Mutating a nanobody against Hfq

The target is the bacterial RNA-binding protein Hfq: MEQNNQAILQDQLLSKAMEENKPVTVYLTRGNRITGYVKSFDRFCILLEVNGEEQLIFKHAVSTVVPQR

The starting nanobody, numbered sequentially along its chain: QVQLVESGGGSVQAGGSLRLSCAASGRTSRLGSMAWFRQAPGKERENVAVIVLILGTTYYAESVKGRFTISRDNAKNTVYLQMNSLKPEDTAVYYCAATYYAADSLDIEPYVRYWGQGTQVTVSS

Computed backbone of the complex, before any changes:
């Protein structure tokens, strides 16, 4: 496996949020934020469901991901 | 929150076929990928096949390409491994695995969150 520990840790956080069926807030590097349920993720992207619609977020544009407590 | 139960293992002569099933129950709707791993006595566990559940994309270990097929039954949350042209070296305990990660290769073991109990496959000469 060639992935670094940072990539694995962020994906573990996304996995836990999906497992618990909890929304996350994704802060973009431009400063705006999007809150929704993680529908899927891969190495480059997070697919959020926001108010019944899907939004594809590219991980390179993300500054912070905050799962709901 | 997800349980995986394998079935379909057994003994078969070389050249034969077996079909393994893995039934997923619980909160399965967000699973991204499911996979089969195997472990022979004294060897490290290895990934055999992966299916990305949304897209249906599959990945196979080179040792099983052309002989094994991973597939899914969308109505039942069941994943199958059809194993044809079995060889004695395919003898192992086969484990079902599941992850929320949408895989892009076989290299998913660090992302696995759920494992089944395993089912024995024995291929005799």
């Amino acid at each position: 496996m060639e992935q670094n520990n940072q990539a694995i840790l962020q994906d573990q956080l996304l996995s836990k949020a999906m497992e618990e069926n909890k929304p996350v807030t994704v802060y973009l590097t431009r400063g705006n934020r999007i809150t929704g349920y993680v529908k899927s993720f891969d190495r480059f992207c997070i697919l959020l469901e926001v108010n019944g619609e899907e939004q594809l977020i590219f991980k390179h544009a993300v500054s912070t991901v905050v799962p709901q407590r | 929150q997800v349980q995986l139960v394998e079935s379909g293992g057994g003994s078969v002569q070389a050249g034969g076929s077996l079909r393994l099933s893995c039934a997923a129950s619980g909160r399965t709707s967000r699973l991204g990928s499911m996979a089969w791993f195997r472990q022979a006595p004294g060897k490290e566990r290895e990934n055999v096949a992966v299916i990305v559940l949304i897209l249906g994309t599959t990945y196979y270990a080179e040792s099983v390409k052309g002989r094994f097929t991973i597939s899914r039954d969308n109505a039942k949350n069941t994943v199958y491994l059809q194993m044809n042209s079995l060889k004695p070296e395919d003898t192992a305990v086969y484990y079902c695995a599941a992850t929320y990660y949408a895989a892009d290769s076989l290299d998913i073991e660090p992302y696995v969150r759920y494992w089944g109990q395993g089912t024995q496959v024995t291929v005799s000469s």

All structures and binding outcomes here are computer predictions, with nothing measured at the bench.

Round 1. What Y101W + Y111Q does, basically, is reduce predicted binding. Both mutations lie in the nanobody's CDR3 loop, where Tyr101 rests against Hfq's Phe41 and Asp42, and Tyr111 against Asp11 on a target helix. One ring grows while the other gives way to a flexible polar chain. The variant has no reliable docked position, and either change could be responsible.

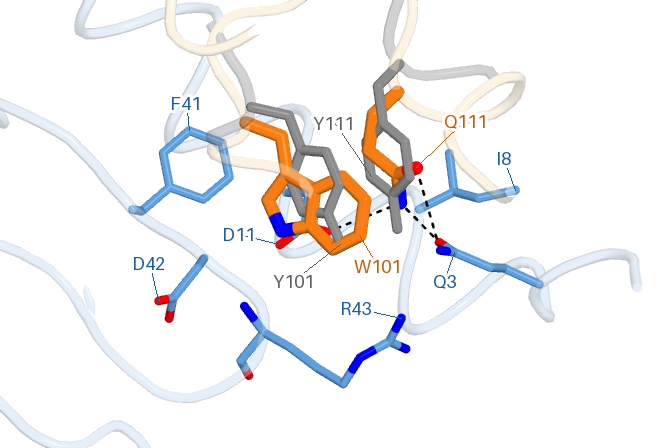
Y101W + Y111Q near Hfq's Asp11, Phe41 and Asp42, with old side chains in gray, new ones in orange and target residues in blue. Throughout, dashed lines are the polar contacts of just the one model drawn; only those that persist from model to model count as bonds in the text.

Round 2. Here D104K lowers predicted binding sharply. In the parent sequence, CDR3's Asp104 forms a salt bridge with Arg43 in an Hfq loop. Lysine cannot form that bridge and would bring a positive charge toward another positive charge, which plausibly explains why no convincing complex emerges.

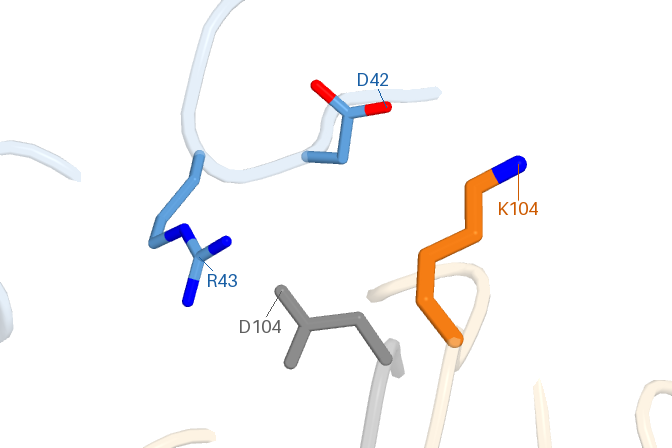
D104K beside Hfq's Asp42 and Arg43.

Round 3. Predicted binding to Hfq, given D104E, drops, though less steeply than with lysine. Glutamate keeps the negative charge but carries it one carbon farther out, and the binder's placement becomes uncertain. The bridge to the target's Arg43 seems to depend on reach as well as charge, so Asp104 stays.

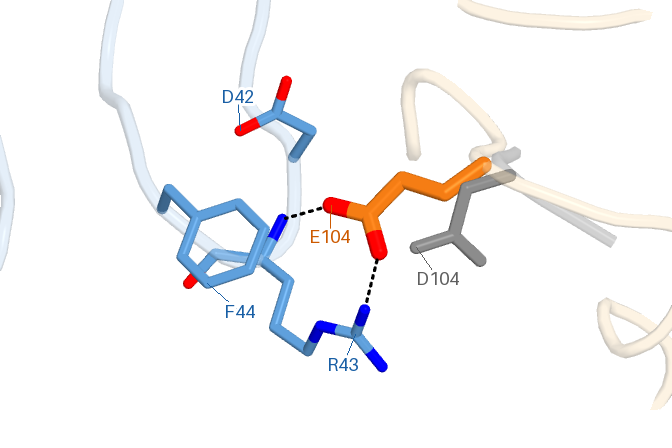
D104E with Hfq's Asp42, Arg43 and Phe44.

Round 4. Carrying Y100K, the binder is predicted to bind far more weakly than the parent sequence. Its Tyr100, also in CDR3, lies across Ser15, Met18 and Glu19 of the Hfq helix. Lysine might in principle pair with that glutamate, but no trustworthy arrangement is found. A thin, charged chain is probably a poor substitute for a broad ring lying against methionine.

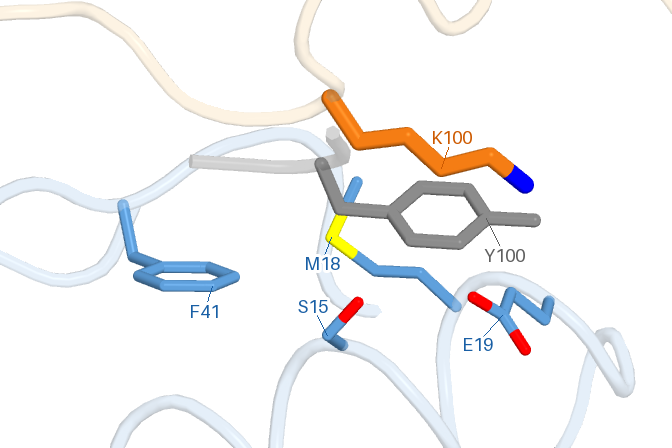
Y100K among Hfq's Ser15, Met18, Glu19 and Phe41.

Round 5. What R30M does, basically, is leave predicted binding about as it was. Arg30, in the binder's CDR1, touches Hfq's Met18 and Tyr37 and hydrogen-bonds to its Asn21. Methionine keeps the Met18 contact, gives up the others and meets the target's Lys39 instead. The arginine's charge and hydrogen bond look dispensable, but with no clear gain the parent sequence is unchanged.

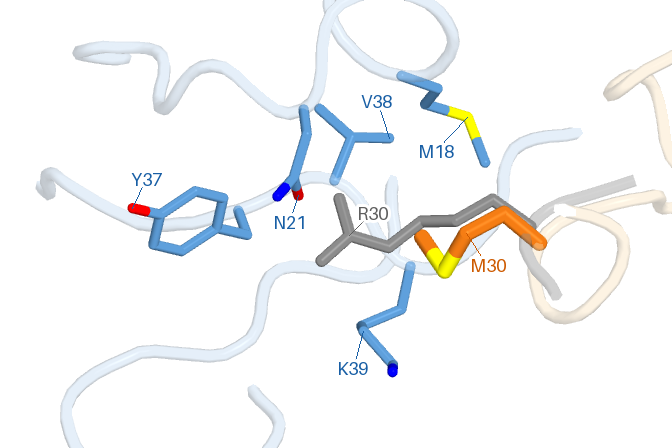
R30M near Hfq's Met18, Asn21, Tyr37 and Lys39.

Round 6. Here Y101V lowers predicted binding by a wide margin. The binder's tyrosine against Hfq's Phe41 and Asp42 becomes a short side chain that branches right next to the backbone. Such branching restricts the shapes a loop can adopt and may be awkward here, although without a dependable model of the complex that remains a guess.

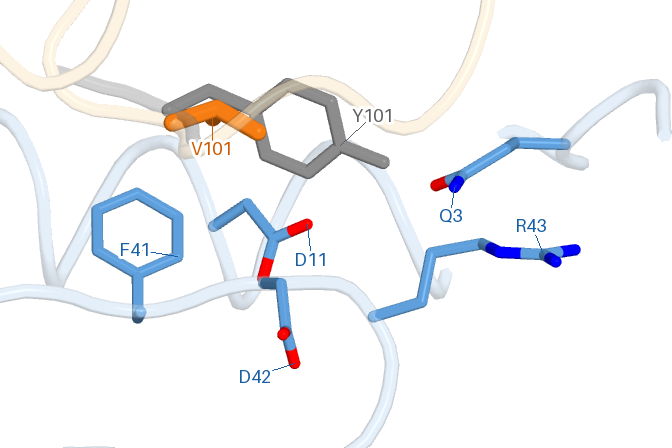
Y101V with Hfq's Asp11, Phe41 and Asp42.

Round 7. Predicted binding, given Y101D, drops steeply, and again the binder finds no settled position. Aspartate would put a negative charge where the tyrosine meets the target's nonpolar Phe41 and acidic Asp42. Charge repulsion and the cost of shedding water are both plausible penalties.

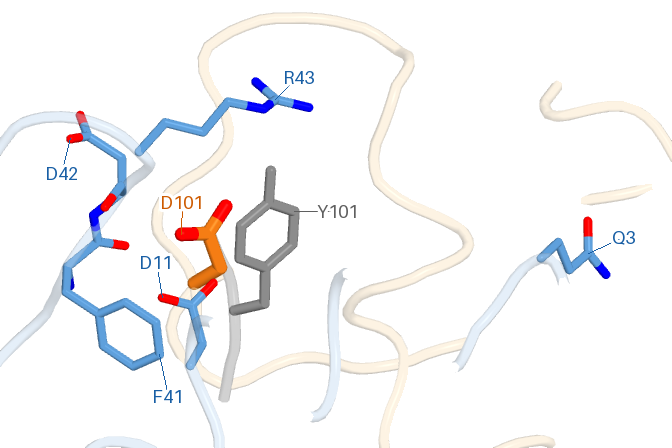
Y101D beside Hfq's Asp11, Phe41 and Asp42.

Round 8. With Y100E, the binder is much impaired in predicted binding relative to the parent sequence, and its docking is unresolved. Glutamate removes the ring that covers Hfq's Met18 and brings an acid toward its Glu19. Since lysine also fares badly here, the missing ring is a likelier common cause than the sign of the charge.

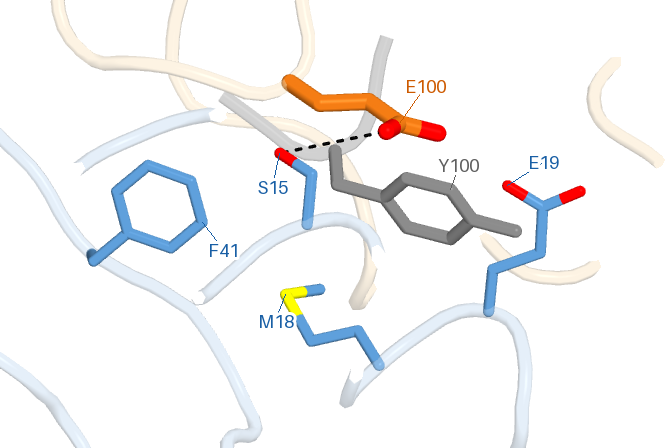
Y100E near Hfq's Ser15, Met18 and Glu19.

Round 9. What Y100D + Y111F does, basically, is cut predicted binding severely. The binder loses its ring over the target's Ser15, Met18 and Glu19, while the ring beside Asp11 loses only its hydroxyl. There is no credible complex to inspect. Earlier charged replacements at position 100 make the aspartate the natural suspect, but this pair cannot separate the two effects.

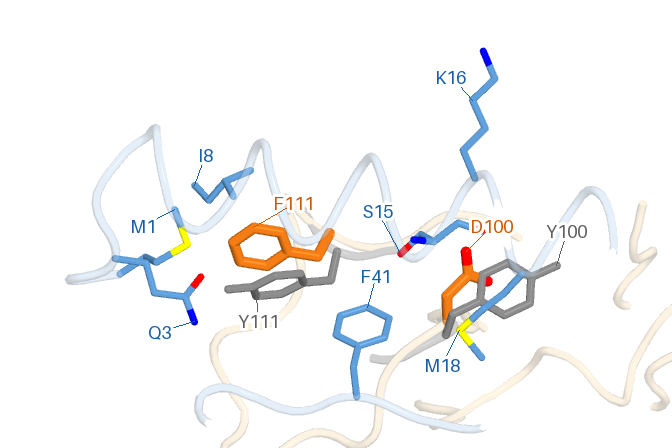
Y100D + Y111F laid onto the earlier design's pose, with Hfq's Ile8, Ser15, Met18 and Phe41.

Round 10. Here R30E + Y100M greatly lowers predicted binding. The first mutation reverses the binder's charge next to Hfq's Met18 and Asn21, and the second replaces the ring on the helix with a flexible nonpolar chain. The model cannot place the variant with any assurance. Methionine may lack the flat shape that suits this spot, though the new acid could also contribute.

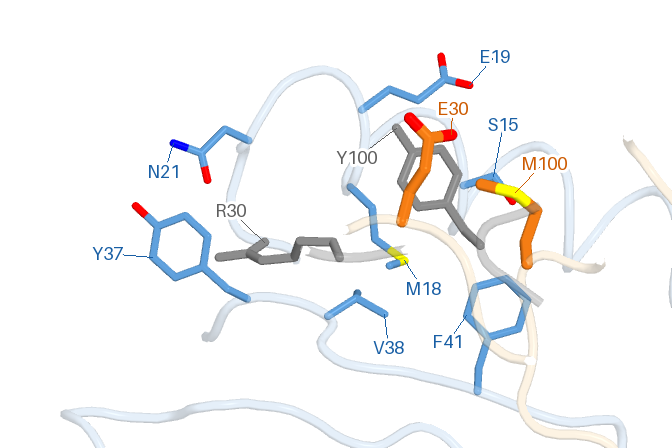
R30E + Y100M among Hfq's Met18, Glu19, Asn21 and Tyr37.

Round 11. Predicted binding to the target, given A102L, rises. Ala102 in CDR3 makes a backbone-to-backbone hydrogen bond with Phe41, on an Hfq strand. Leucine preserves that bond and adds contact with the target's Ser40, Phe41 and Asp42. The larger nonpolar side chain probably helps by covering surface that alanine cannot reach. This variant becomes the parent sequence.

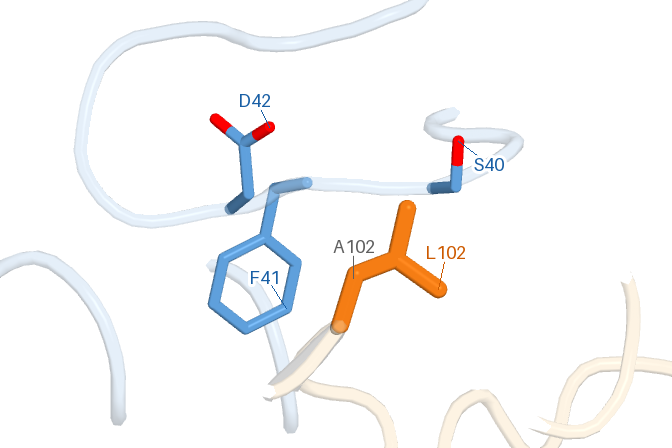
A102L with Hfq's Ser40, Phe41 and Asp42.

Round 12. Carrying Y100F, the binder is essentially unchanged from the new parent sequence in predicted binding. Phenylalanine keeps the tyrosine's contacts with Hfq's Ser15, Met18 and Glu19, and also touches its Phe41. Set against the other replacements here, this suggests that the aromatic ring does the work and the hydroxyl adds little. Tyr100 is retained.

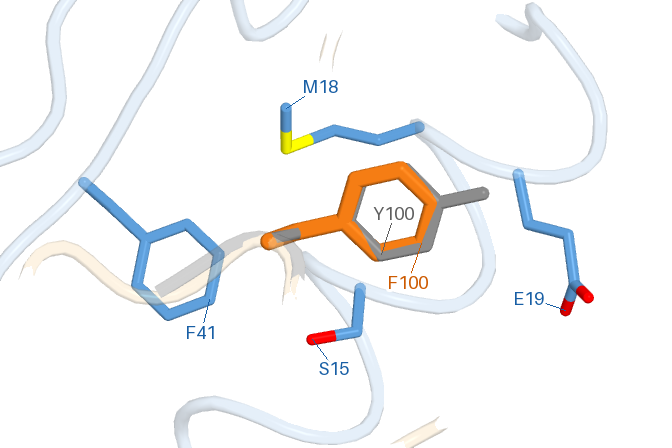
Y100F among Hfq's Ser15, Met18, Glu19 and Phe41.

Round 13. What Y101G does, basically, is boost predicted binding. The binder's tyrosine leans on the target's Phe41 and Asp42, whereas glycine only grazes Asp11 and Phe41, so the contacts do not explain the gain. Glycine may let CDR3 bend or settle in a way that tyrosine, valine and aspartate hinder, though those last two were tested before Leu102 arrived. Gly101 joins the parent sequence.

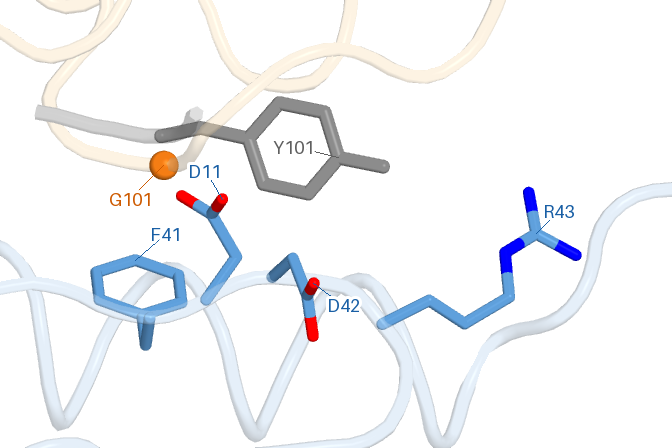
Y101G near Hfq's Asp11, Phe41 and Asp42.

Round 14. Here R113P lowers predicted binding heavily. Arg113, toward the end of the binder's CDR3, lies along Hfq's Ser15 and forms a salt bridge with its Glu19. Proline has neither the charge nor the reach for this, and it also constrains the backbone. Any of these could account for the lack of a well-defined complex.

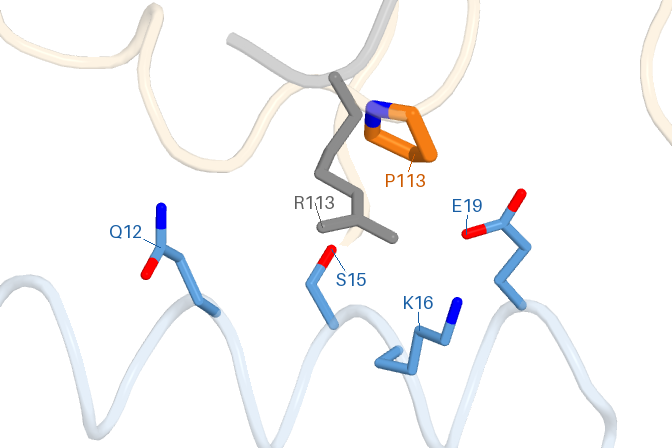
R113P beside Hfq's Ser15, Lys16 and Glu19.

Round 15. Predicted binding, given L102A + Y111L, drops a long way. Binder position 102 keeps its backbone hydrogen bond to Hfq's Phe41 but loses the leucine's contacts with Phe41 and Asp42. Leu111 still touches the target's Ile8 and Asp11, as the tyrosine does in the parent sequence. Undoing the gain of round 11 probably costs something, but the share due to losing the ring at 111 is unknown.

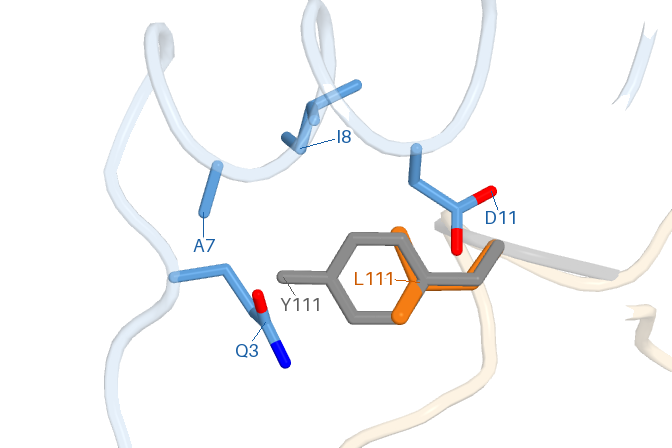
Y111L with Hfq's Ala7, Ile8 and Asp11.

Round 16. Carrying R30N + Y111F, the binder improves on the parent sequence in predicted binding. Asn30 stays against Hfq's Met18 but lacks the arginine's hydrogen bonds to Asn21 and the Met18 backbone. Phe111 keeps the contacts with the target's Ile8 and Asp11 and adds Ala7. A ring without a hydroxyl may suit that partly nonpolar stretch of helix, but neither mutation is tested alone, so the credit belongs to the pair. Both are carried forward.

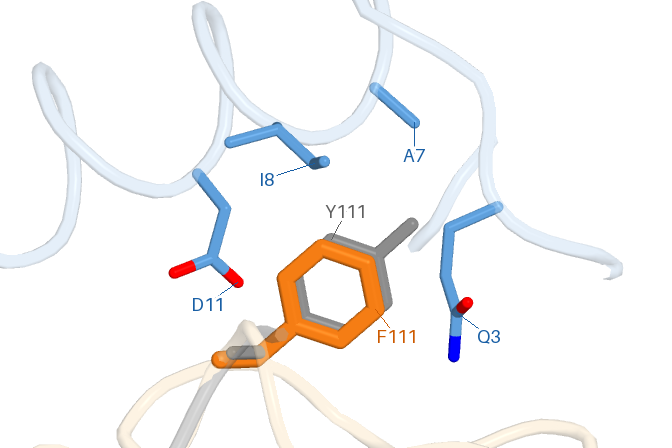
Y111F near Hfq's Ala7, Ile8 and Asp11.

Round 17. What R113L does, basically, is weaken predicted binding drastically. The salt bridge to Hfq's Glu19 disappears, and leucine only brushes that residue and Ser15. Elsewhere, the binder's Phe111 loses touch with the target's Ala7, hinting at a wider shift. Leucine does not constrain the backbone as proline does, so the two losses together point to the arginine's long, charged side chain as the important feature.

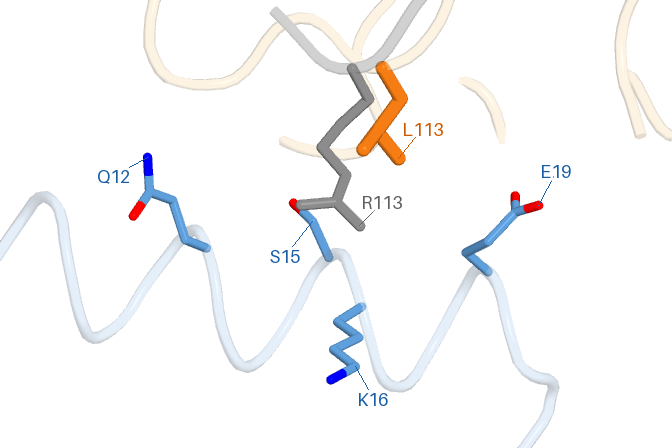
R113L with Hfq's Ser15, Lys16 and Glu19.

Round 18. Here N30D + Y100I lowers predicted binding substantially, leaving the binder's position in doubt. Aspartate adds a negative charge beside Hfq's Met18, while isoleucine replaces the ring that by now spans the target's Ser15, Met18, Glu19 and Phe41. The loss fits a need for an aromatic residue at 100. As in round 10, however, an acid arrives at position 30 at the same time and could share the blame.

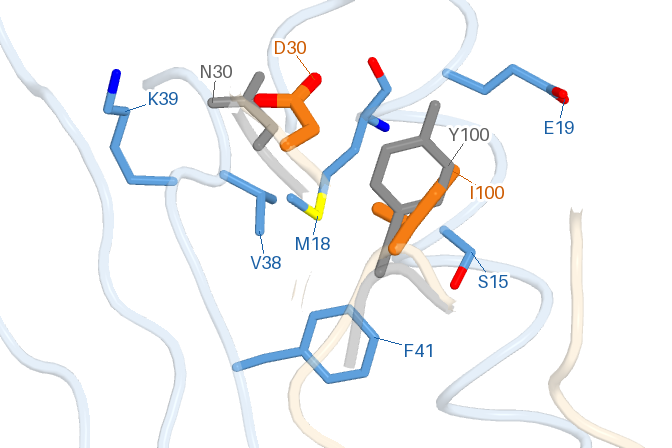
N30D + Y100I laid onto the earlier design's pose, with Hfq's Ser15, Met18, Glu19 and Phe41.

Round 19. Predicted binding to Hfq, given G101Y, drops markedly. The restored tyrosine again rests on the target's Phe41 and Asp42, where glycine makes only glancing contact with Asp11, Ser15 and Phe41. This reversal supports round 13: a side chain can touch more of the target and still be a liability, perhaps through its effect on the surrounding loop. Gly101 stays.

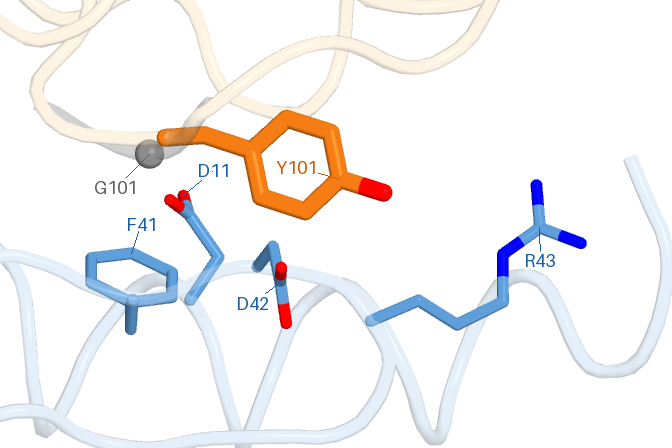
G101Y beside Hfq's Asp11, Phe41 and Asp42.

The best design overall is the one from round 16, which carries R30N + Y101G + A102L + Y111F. It is predicted to bind far better than the starting nanobody, and its interface is modelled with confidence.

Its sequence is: QVQLVESGGGSVQAGGSLRLSCAASGRTSNLGSMAWFRQAPGKERENVAVIVLILGTTYYAESVKGRFTISRDNAKNTVYLQMNSLKPEDTAVYYCAATYGLADSLDIEPFVRYWGQGTQVTVSS

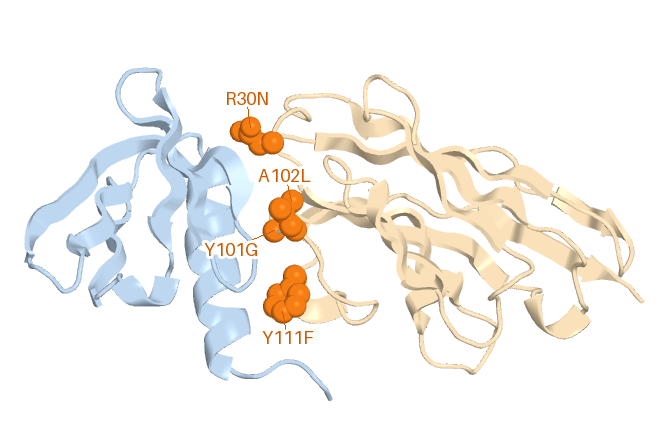
The whole final complex, with Hfq in pale blue, the binder in pale orange and the side chains that differ from the start as orange spheres.

The predictions favor a binder whose CDR3 covers Hfq's helix and the nearby strand, with a salt bridge to each of two target residues. Binder position 100 wants an aromatic ring, tyrosine or phenylalanine, over the target's Ser15, Met18, Glu19 and Phe41. Arg113 pairs with Hfq's Glu19, and the short acid Asp104 with its Arg43. At binder position 102, leucine is preferred to alanine, adding nonpolar contact to the backbone hydrogen bond with the target's Phe41. Next door at 101, glycine does best of the residues tried.

Phe111 against Hfq's Ala7, Ile8 and Asp11 and Asn30 against its Met18 are favored as a pair, and position 30 also tolerates methionine. The binder's Arg27 hydrogen-bonds to the backbone of the target's Met18 and Glu19, its Tyr114 hydrogen-bonds to Glu19, and its Pro110 touches Ile8, but none of these is tested by mutation.

The predictions argue against charged residues at binder position 100, a longer acid or a positive charge at 104, proline or leucine at 113, and tyrosine, valine or aspartate at 101. Nonaromatic hydrophobic residues at 100, acids at 30, tryptophan at 101 and nonaromatic residues at 111 also deserve caution, although each appears only alongside another mutation.